Target, a CDI immunity protein domain-containing protein: MTNNIQWLKKIEKKLIENDGGDLYSLLEIMYKEQKMNFLQFLYDASKGIGCSPSEGCGYALDQDRDNPEEFDEVSFMFGDYESSTISPPKFVELMQIISNSYIEAHPKDKDSIEFYMNKLRERYSK

Starting nanobody binder, numbered sequentially: QVQLQESGGGLVQAGGSLRLSCAASGNLFGVYEMGWYRQAPGKEREFVAGIRSSGKTKYADSVKGRFTISRDNAKNTVYLQMNSLKPEDTAVYYCAVKKFRFRGDPGESAYWGQGTQVTVSS

Backbone model:
Amino acid sequence: MTNNIQWLKKIEKKLIENDGGDLYSLLEIMYKEQKMNFLQFLYDASKGIGCSPSEGCGYALDQDRDNPEEFDEVSFMFGDYESSTISPPKFVELMQIISNSYIEAHPKDKDSIEFYMNKLRERYSK
Amino acid sequence: QVQLQESGGGLVQAGGSLRLSCAASGNLFGVYEMGWYRQAPGKEREFVAGIRSSGKTKYADSVKGRFTISRDNAKNTVYLQMNSLKPEDTAVYYCAVKKFRFRGDPGESAYWGQGTQVTVSS
Repeated sequence: MTNNIQWLKKIEKKLIENDGGDLYSLLEIMYKEQKMNFLQFLYDASKGIGCSPSEGCGYALDQDRDNPEEFDEVSFMFGDYESSTISPPKFVELMQIISNSYIEAHPKDKDSIEFYMNKLRERYSK
Repeated sequence: QVQLQESGGGLVQAGGSLRLSCAASGNLFGVYEMGWYRQAPGKEREFVAGIRSSGKTKYADSVKGRFTISRDNAKNTVYLQMNSLKPEDTAVYYCAVKKFRFRGDPGESAYWGQGTQVTVSS
């Protein structure tokens, strides 16, 4: 098995300290469920599309609503209700931190990650 | 998948008050907003008030300052305190919840209660 999550684990503390604890937990669950694909995760986020990788676990972006124009917070769900929310700019900040660590472990993906990060910034800096 | 139980409607004189309640049960995963809509005979259903999990509220202009929405997260219940009621507030009031929709999810983006009649006499 070579699907190493250490690139994510080494930034756990930094994410938690910056309101990224639920984002970290979501990605860790995706890994445990053998659904971790960070390139796809970032691509979907750049399109405003969240995910629910297992029952009772998910996060939502603007296109997951029937009224995307009213979107003003990224929602994380663990259990019955919304567990936490963060602002869209905070989400972009956290995704940049995660992307930097991912690139260190996967340098061949750098150009794709940077392109999707630029699209994500365009989407949520307004 | 979501059941909504409304209560608190009735007949009241103009200037009076009513308090509506709505308890939600069932599969509440992905619920991001709960609120109230109303429909008078011969009119389209209109938004009245909404509240998010964070506590942030929205109101239709016609009810601002008179109606207050609140929620009890432990009971999955929202309330609508309606003060200074006018005959124009006469309608069936519907509780609604909105849920996120994810790819492959067969559920609905919104669920509605059966409605409770509010009648304001002059």

All structures were predicted, and every verdict on binding came from those models rather than from measurement.

## Candidate 1: F29L

In the binder's CDR1, Phe29 lay against target Ser52, Gly56, Cys57 and Met77 and shared a backbone hydrogen bond with Asp80. With F29L, the complex was predicted to be less stable. Leucine touched target Glu55 and Asp80 instead, probably leaving the ring's former patch poorly covered.

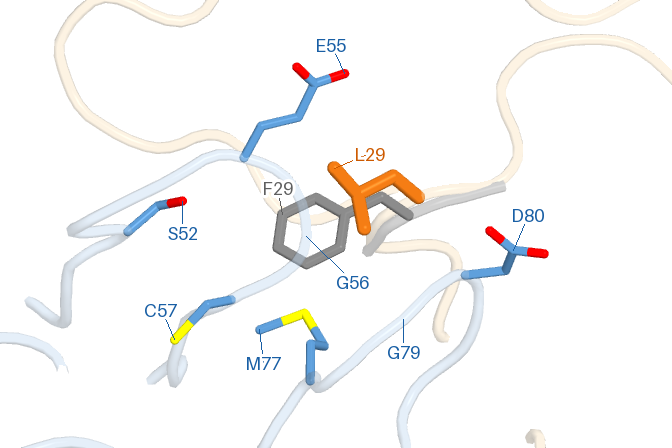
F29L near target Ser52, Gly56, Cys57 and Met77, with the old side chain gray, the new one orange and target residues blue. Each close-up shows one of several predicted models, with close polar atoms joined by dashes; the text goes by what most predictions agree on, which may be fewer bonds.

## Candidate 2: R101N/F102Y

In CDR3, Arg101 hydrogen-bonded to target Asp64, backbone to backbone, while Phe102 nestled among target Gly50, Cys51, Ser52, Tyr59, Ala60, Asp64 and Met77. Compared with the template, R101N/F102Y was predicted to reduce affinity sharply. No reliable binding arrangement emerged, so the cause remained unclear.

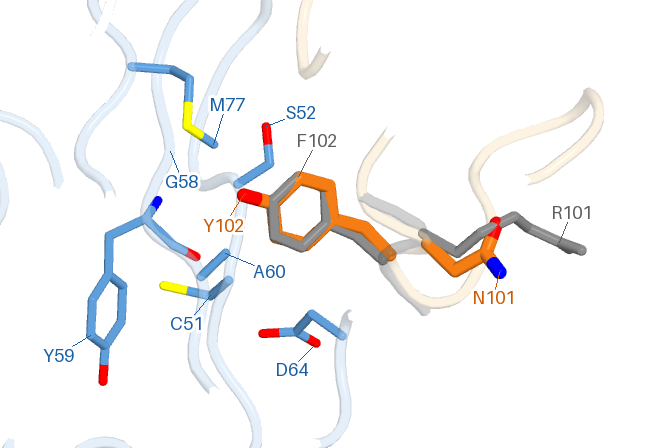
R101N/F102Y with target Cys51, Ser52, Tyr59 and Asp64.

## Candidate 3: G30F

Gly30 in CDR1 only grazed target Met77 and Asp80. The model estimated that G30F boosted binding, and it became the template. The new ring covered target Ser52, Gly56, Cys57 and Met77, while binder Phe29 left the latter two and reached Glu55. Two adjacent rings probably buried more surface than one.

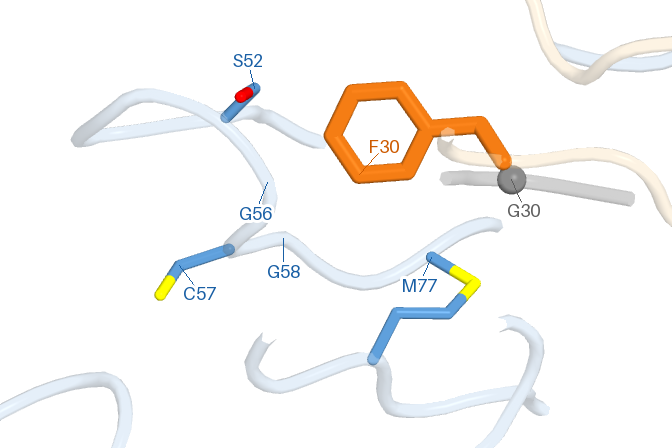
G30F with target Ser52, Gly56, Cys57 and Met77.

## Candidate 4: K58I/F102Y

Lys58 in CDR2 formed a salt bridge with target Glu70, and Phe102 filled its site around target Ser52 and Tyr59. With K58I/F102Y, a less stable complex was expected. Isoleucine made no lasting contact. Tyrosine hydrogen-bonded to the target's Tyr59 backbone but lost Ala60 and Met77. Either the missing charge or the altered packing could have been responsible.

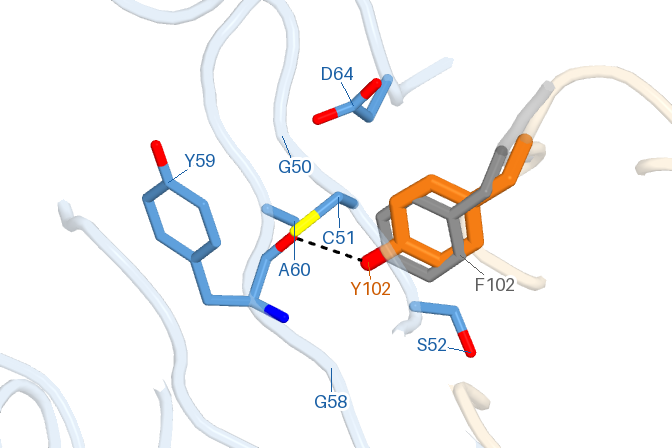
F102Y with target Cys51, Ser52, Tyr59 and Ala60.

## Candidate 5: F29K/K58W

Phe29 now rested on target Glu55, Gly56 and Gly79, and Lys58 paired with target Glu70. F29K/K58W was predicted to lower affinity. Lys29 kept Glu55 and Gly56 and bridged to target Asp80, but Trp58 found no stable partner. The new ion pair apparently could not offset losing both the ring and the old pair.

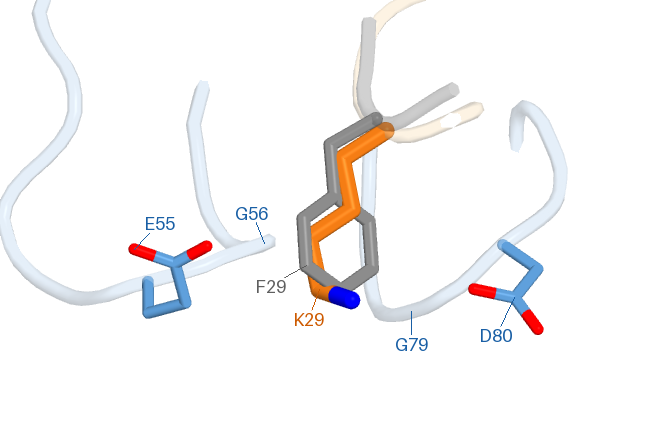
F29K with target Glu55, Gly56, Gly79 and Asp80.

## Candidate 6: S53Y

Ser53 in CDR2 brushed target Tyr81 and Glu82. By the model's estimate, S53Y left binding about the same, and it was not kept. Tyrosine packed against both residues, so added contact here seemed to be worth little.

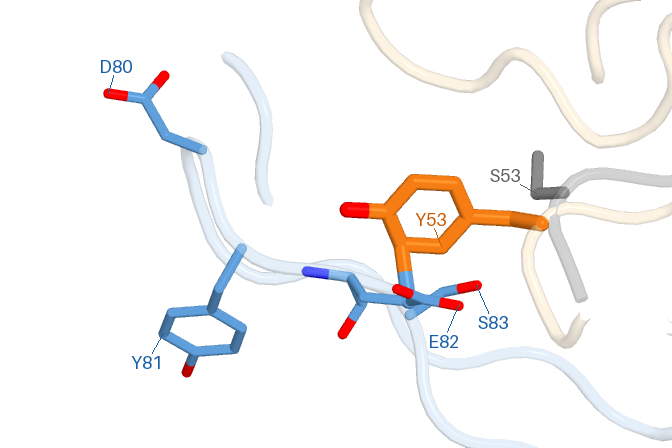
S53Y with target Tyr81 and Glu82.

## Candidate 7: F29N/V31R

Phe29 touched target Glu55, Gly56 and Gly79, and its CDR1 neighbor Val31 leaned on target Tyr81. With F29N/V31R, the complex was predicted to be far less stable. The binder could not be placed with confidence. Making two nonpolar contact residues polar may have undermined the loop's packing.

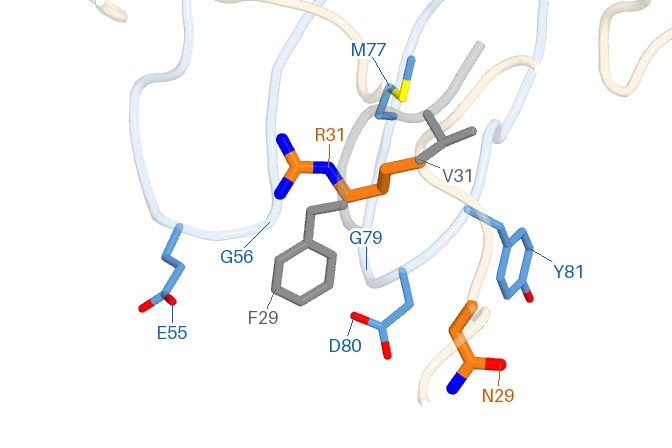
F29N/V31R with target Glu55, Gly56, Gly79 and Tyr81.

## Candidate 8: F102H/S109G

In CDR3, Phe102 occupied its broad site and Ser109 skimmed target Asp66. F102H/S109G was expected to weaken affinity. Histidine hydrogen-bonded to the target's Tyr59 backbone but gave up Ala60 and Met77, and glycine made no lasting contact. The smaller, more polar ring was a plausible cause, though it was not isolated here.

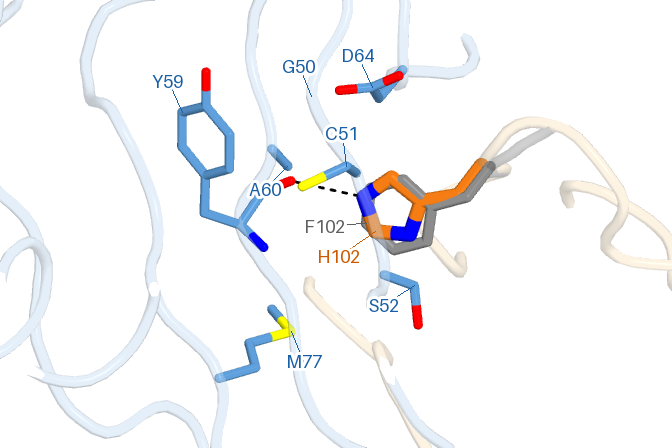
F102H with target Ser52, Tyr59, Ala60 and Met77.

## Candidate 9: V31M/F102T

Val31 sat against target Tyr81, and Phe102 spanned target Gly50 to Ser52 and the strand bearing Tyr59 and Ala60. The model estimated that V31M/F102T greatly diminished binding. Methionine only grazed target Met77, threonine held no steady contact, and binder Phe30 slipped off target Gly56 and Cys57. Threonine was probably too short for the site, although both replacements sacrificed packing.

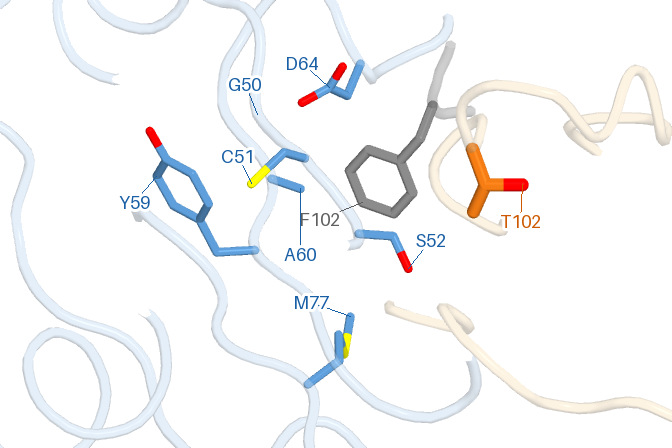
F102T with target Cys51, Ser52, Tyr59 and Ala60.

## Candidate 10: K98Y/F102L

Lys98 in CDR3 packed against target Asp66 and formed a salt bridge with it, while Phe102 sat in its usual site. With K98Y/F102L, predicted stability fell. Tyrosine hardly reached Asp66, and leucine retained only target Ser52, Ala60 and Asp64. The lost charge and the lost flat ring could both have mattered.

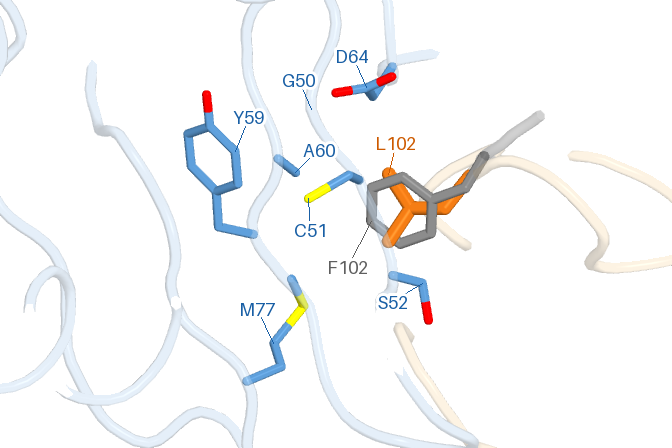
F102L with target Ser52, Ala60 and Asp64.

## Candidate 11: V31F

Val31 contacted target Tyr81. Relative to the template, V31F was predicted to reduce affinity. Phenylalanine made no persistent contact, suggesting that compact valine fitted where a longer side chain could not settle.

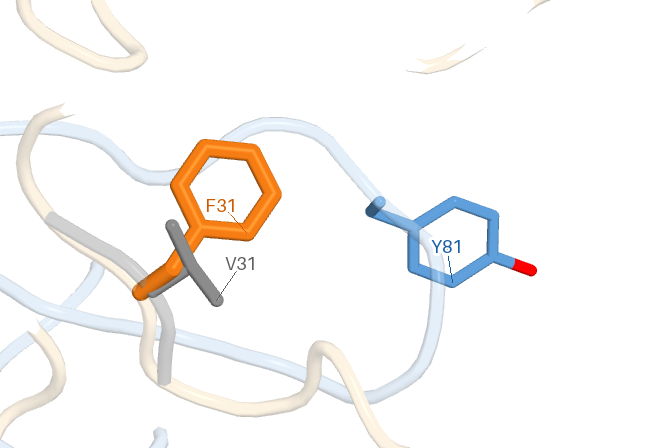
V31F with target Tyr81.

## Candidate 12: F30H

Phe30 covered target Ser52, Gly56, Cys57 and Met77. The model estimated that F30H diminished binding. Histidine kept Gly56 and Met77 and hydrogen-bonded to Ser52, but lost Cys57. This patch, with its sulfur-containing side chains, seemed to value nonpolar cover over a hydrogen bond.

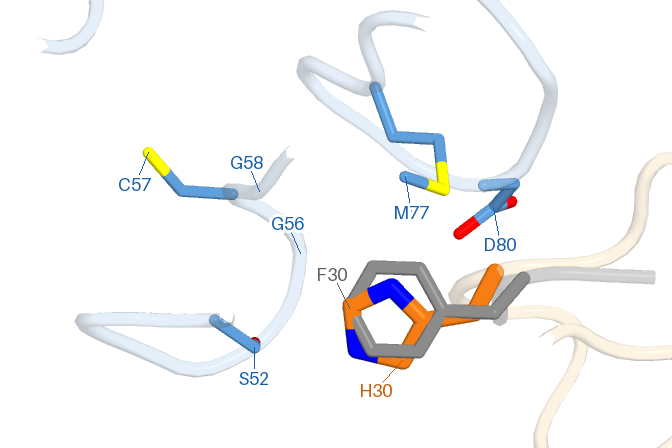
F30H with target Ser52, Gly56, Cys57 and Met77.

## Candidate 13: Y32T/K99N

Tyr32 in CDR1 lay against target Arg65 and hydrogen-bonded to Asp66 and Asn67, while Lys99 in CDR3 just reached target Asp64. With Y32T/K99N, a much less stable complex was predicted. No dependable pose was found. Removing a ring and a positive charge near acidic residues were both possible explanations.

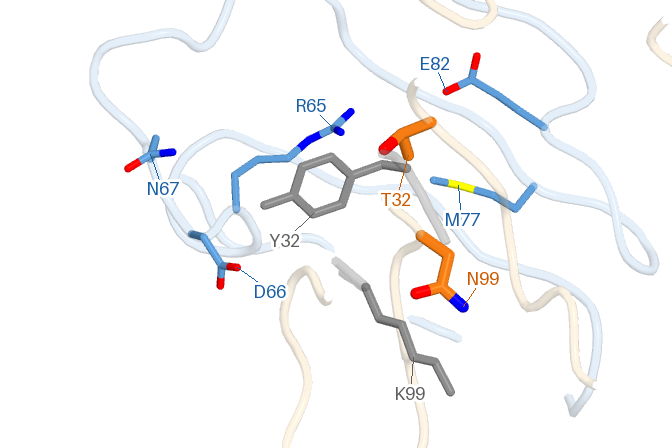
Y32T/K99N with target Arg65, Asp66 and Asn67.

## Candidate 14: F100Y/E108K

In CDR3, Phe100 packed against target Ala60, Asp64, Arg65, Ser75 and Met77, whereas Glu108 had no regular partner. F100Y/E108K was predicted to enhance affinity, and both replacements entered the template. Tyrosine preserved the packing and added a hydrogen bond to Ser75. Lys108 stayed out of contact, but its charge may have suited the acidic surface, so credit could not be assigned.

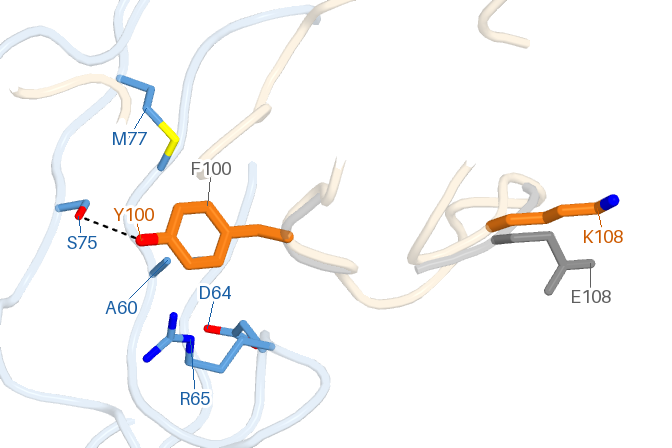
F100Y/E108K with target Ala60, Asp64, Arg65, Ser75 and Met77.

## Candidate 15: F102H

In this template, Phe102 touched target Gly50, Cys51, Ser52, Tyr59, Ala60 and Asp64. The model estimated that F102H alone weakened binding severely. Histidine kept only Ser52, and the binder's CDR1 rings shifted their contacts. The site appeared to need a full-sized nonpolar ring.

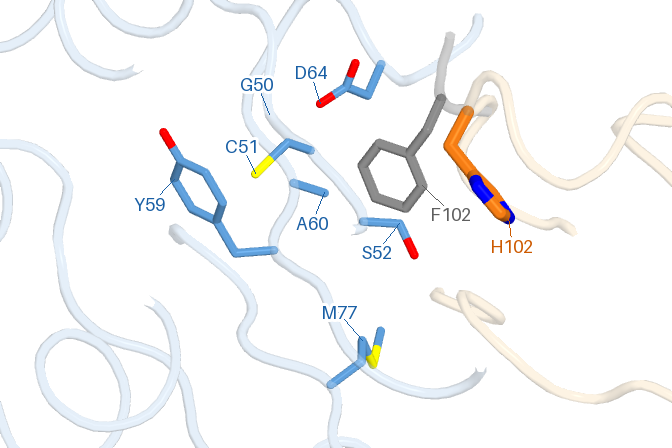
F102H with target Gly50, Cys51, Ser52, Tyr59, Ala60 and Asp64.

## Candidate 16: Y32F/S109L

Tyr32 by now only packed on target Arg65, without its earlier hydrogen bonds, and Ser109 skimmed target Asp66. With Y32F/S109L, the complex was predicted to be more stable, and both were kept. Phe32 held the Arg65 contact, while Leu109 packed against Arg65 and Asp66. Dropping an unused hydroxyl and covering more of the arginine could each have helped.

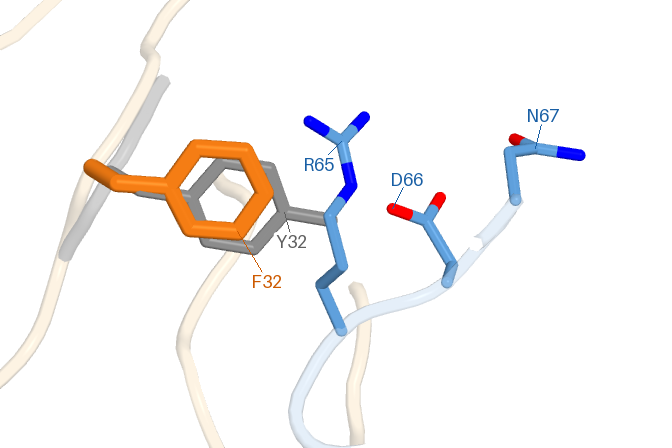
Y32F with target Arg65, Asp66 and Asn67.

## Final design and the target's preferences

Candidate 16 was the best overall, carrying G30F/Y32F/F100Y/E108K/S109L. It had a confidently modelled interface and far stronger predicted binding than the start.

Final sequence: QVQLQESGGGLVQAGGSLRLSCAASGNLFFVFEMGWYRQAPGKEREFVAGIRSSGKTKYADSVKGRFTISRDNAKNTVYLQMNSLKPEDTAVYYCAVKKYRFRGDPGKLAYWGQGTQVTVSS

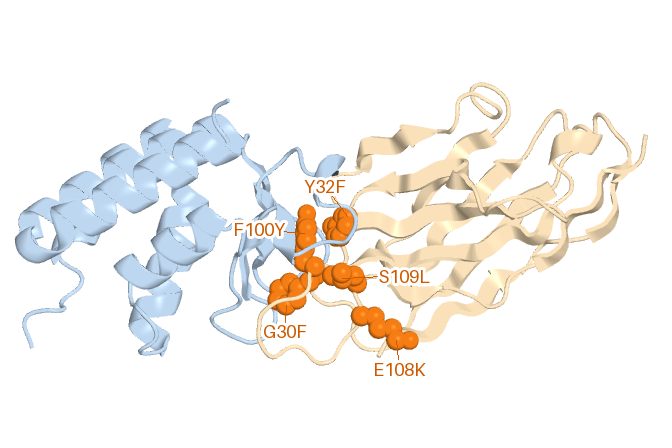
The whole final complex, with the target pale blue, the binder pale orange and side chains that differ from the start as orange spheres.

The predictions favored an aromatic core on the binder: Phe102 in the site lined by target Gly50 to Ser52, Tyr59 and Ala60, Phe30 over Cys57 and Met77, Phe29 beside Glu55 and Gly56, and Tyr100 reaching Ser75. Nonpolar cover of target Arg65 by Phe32 and Leu109 was favored as a pair.

Around that core, the best model matched positive binder residues to target acids: Arg52 with Asp72, Lys56 with Glu73, Lys58 with Glu70, Lys98 with Asp66 and Arg103 with Asp44. Binder Arg101 held target Asp64 through the backbone. Candidates lacking Lys58 or Lys98 fared worse, though always alongside another replacement.

The predictions argued against smaller or more polar residues at binder positions 29, 30 and 102, even when they offered a new hydrogen bond or salt bridge, and against side chains larger than valine at position 31.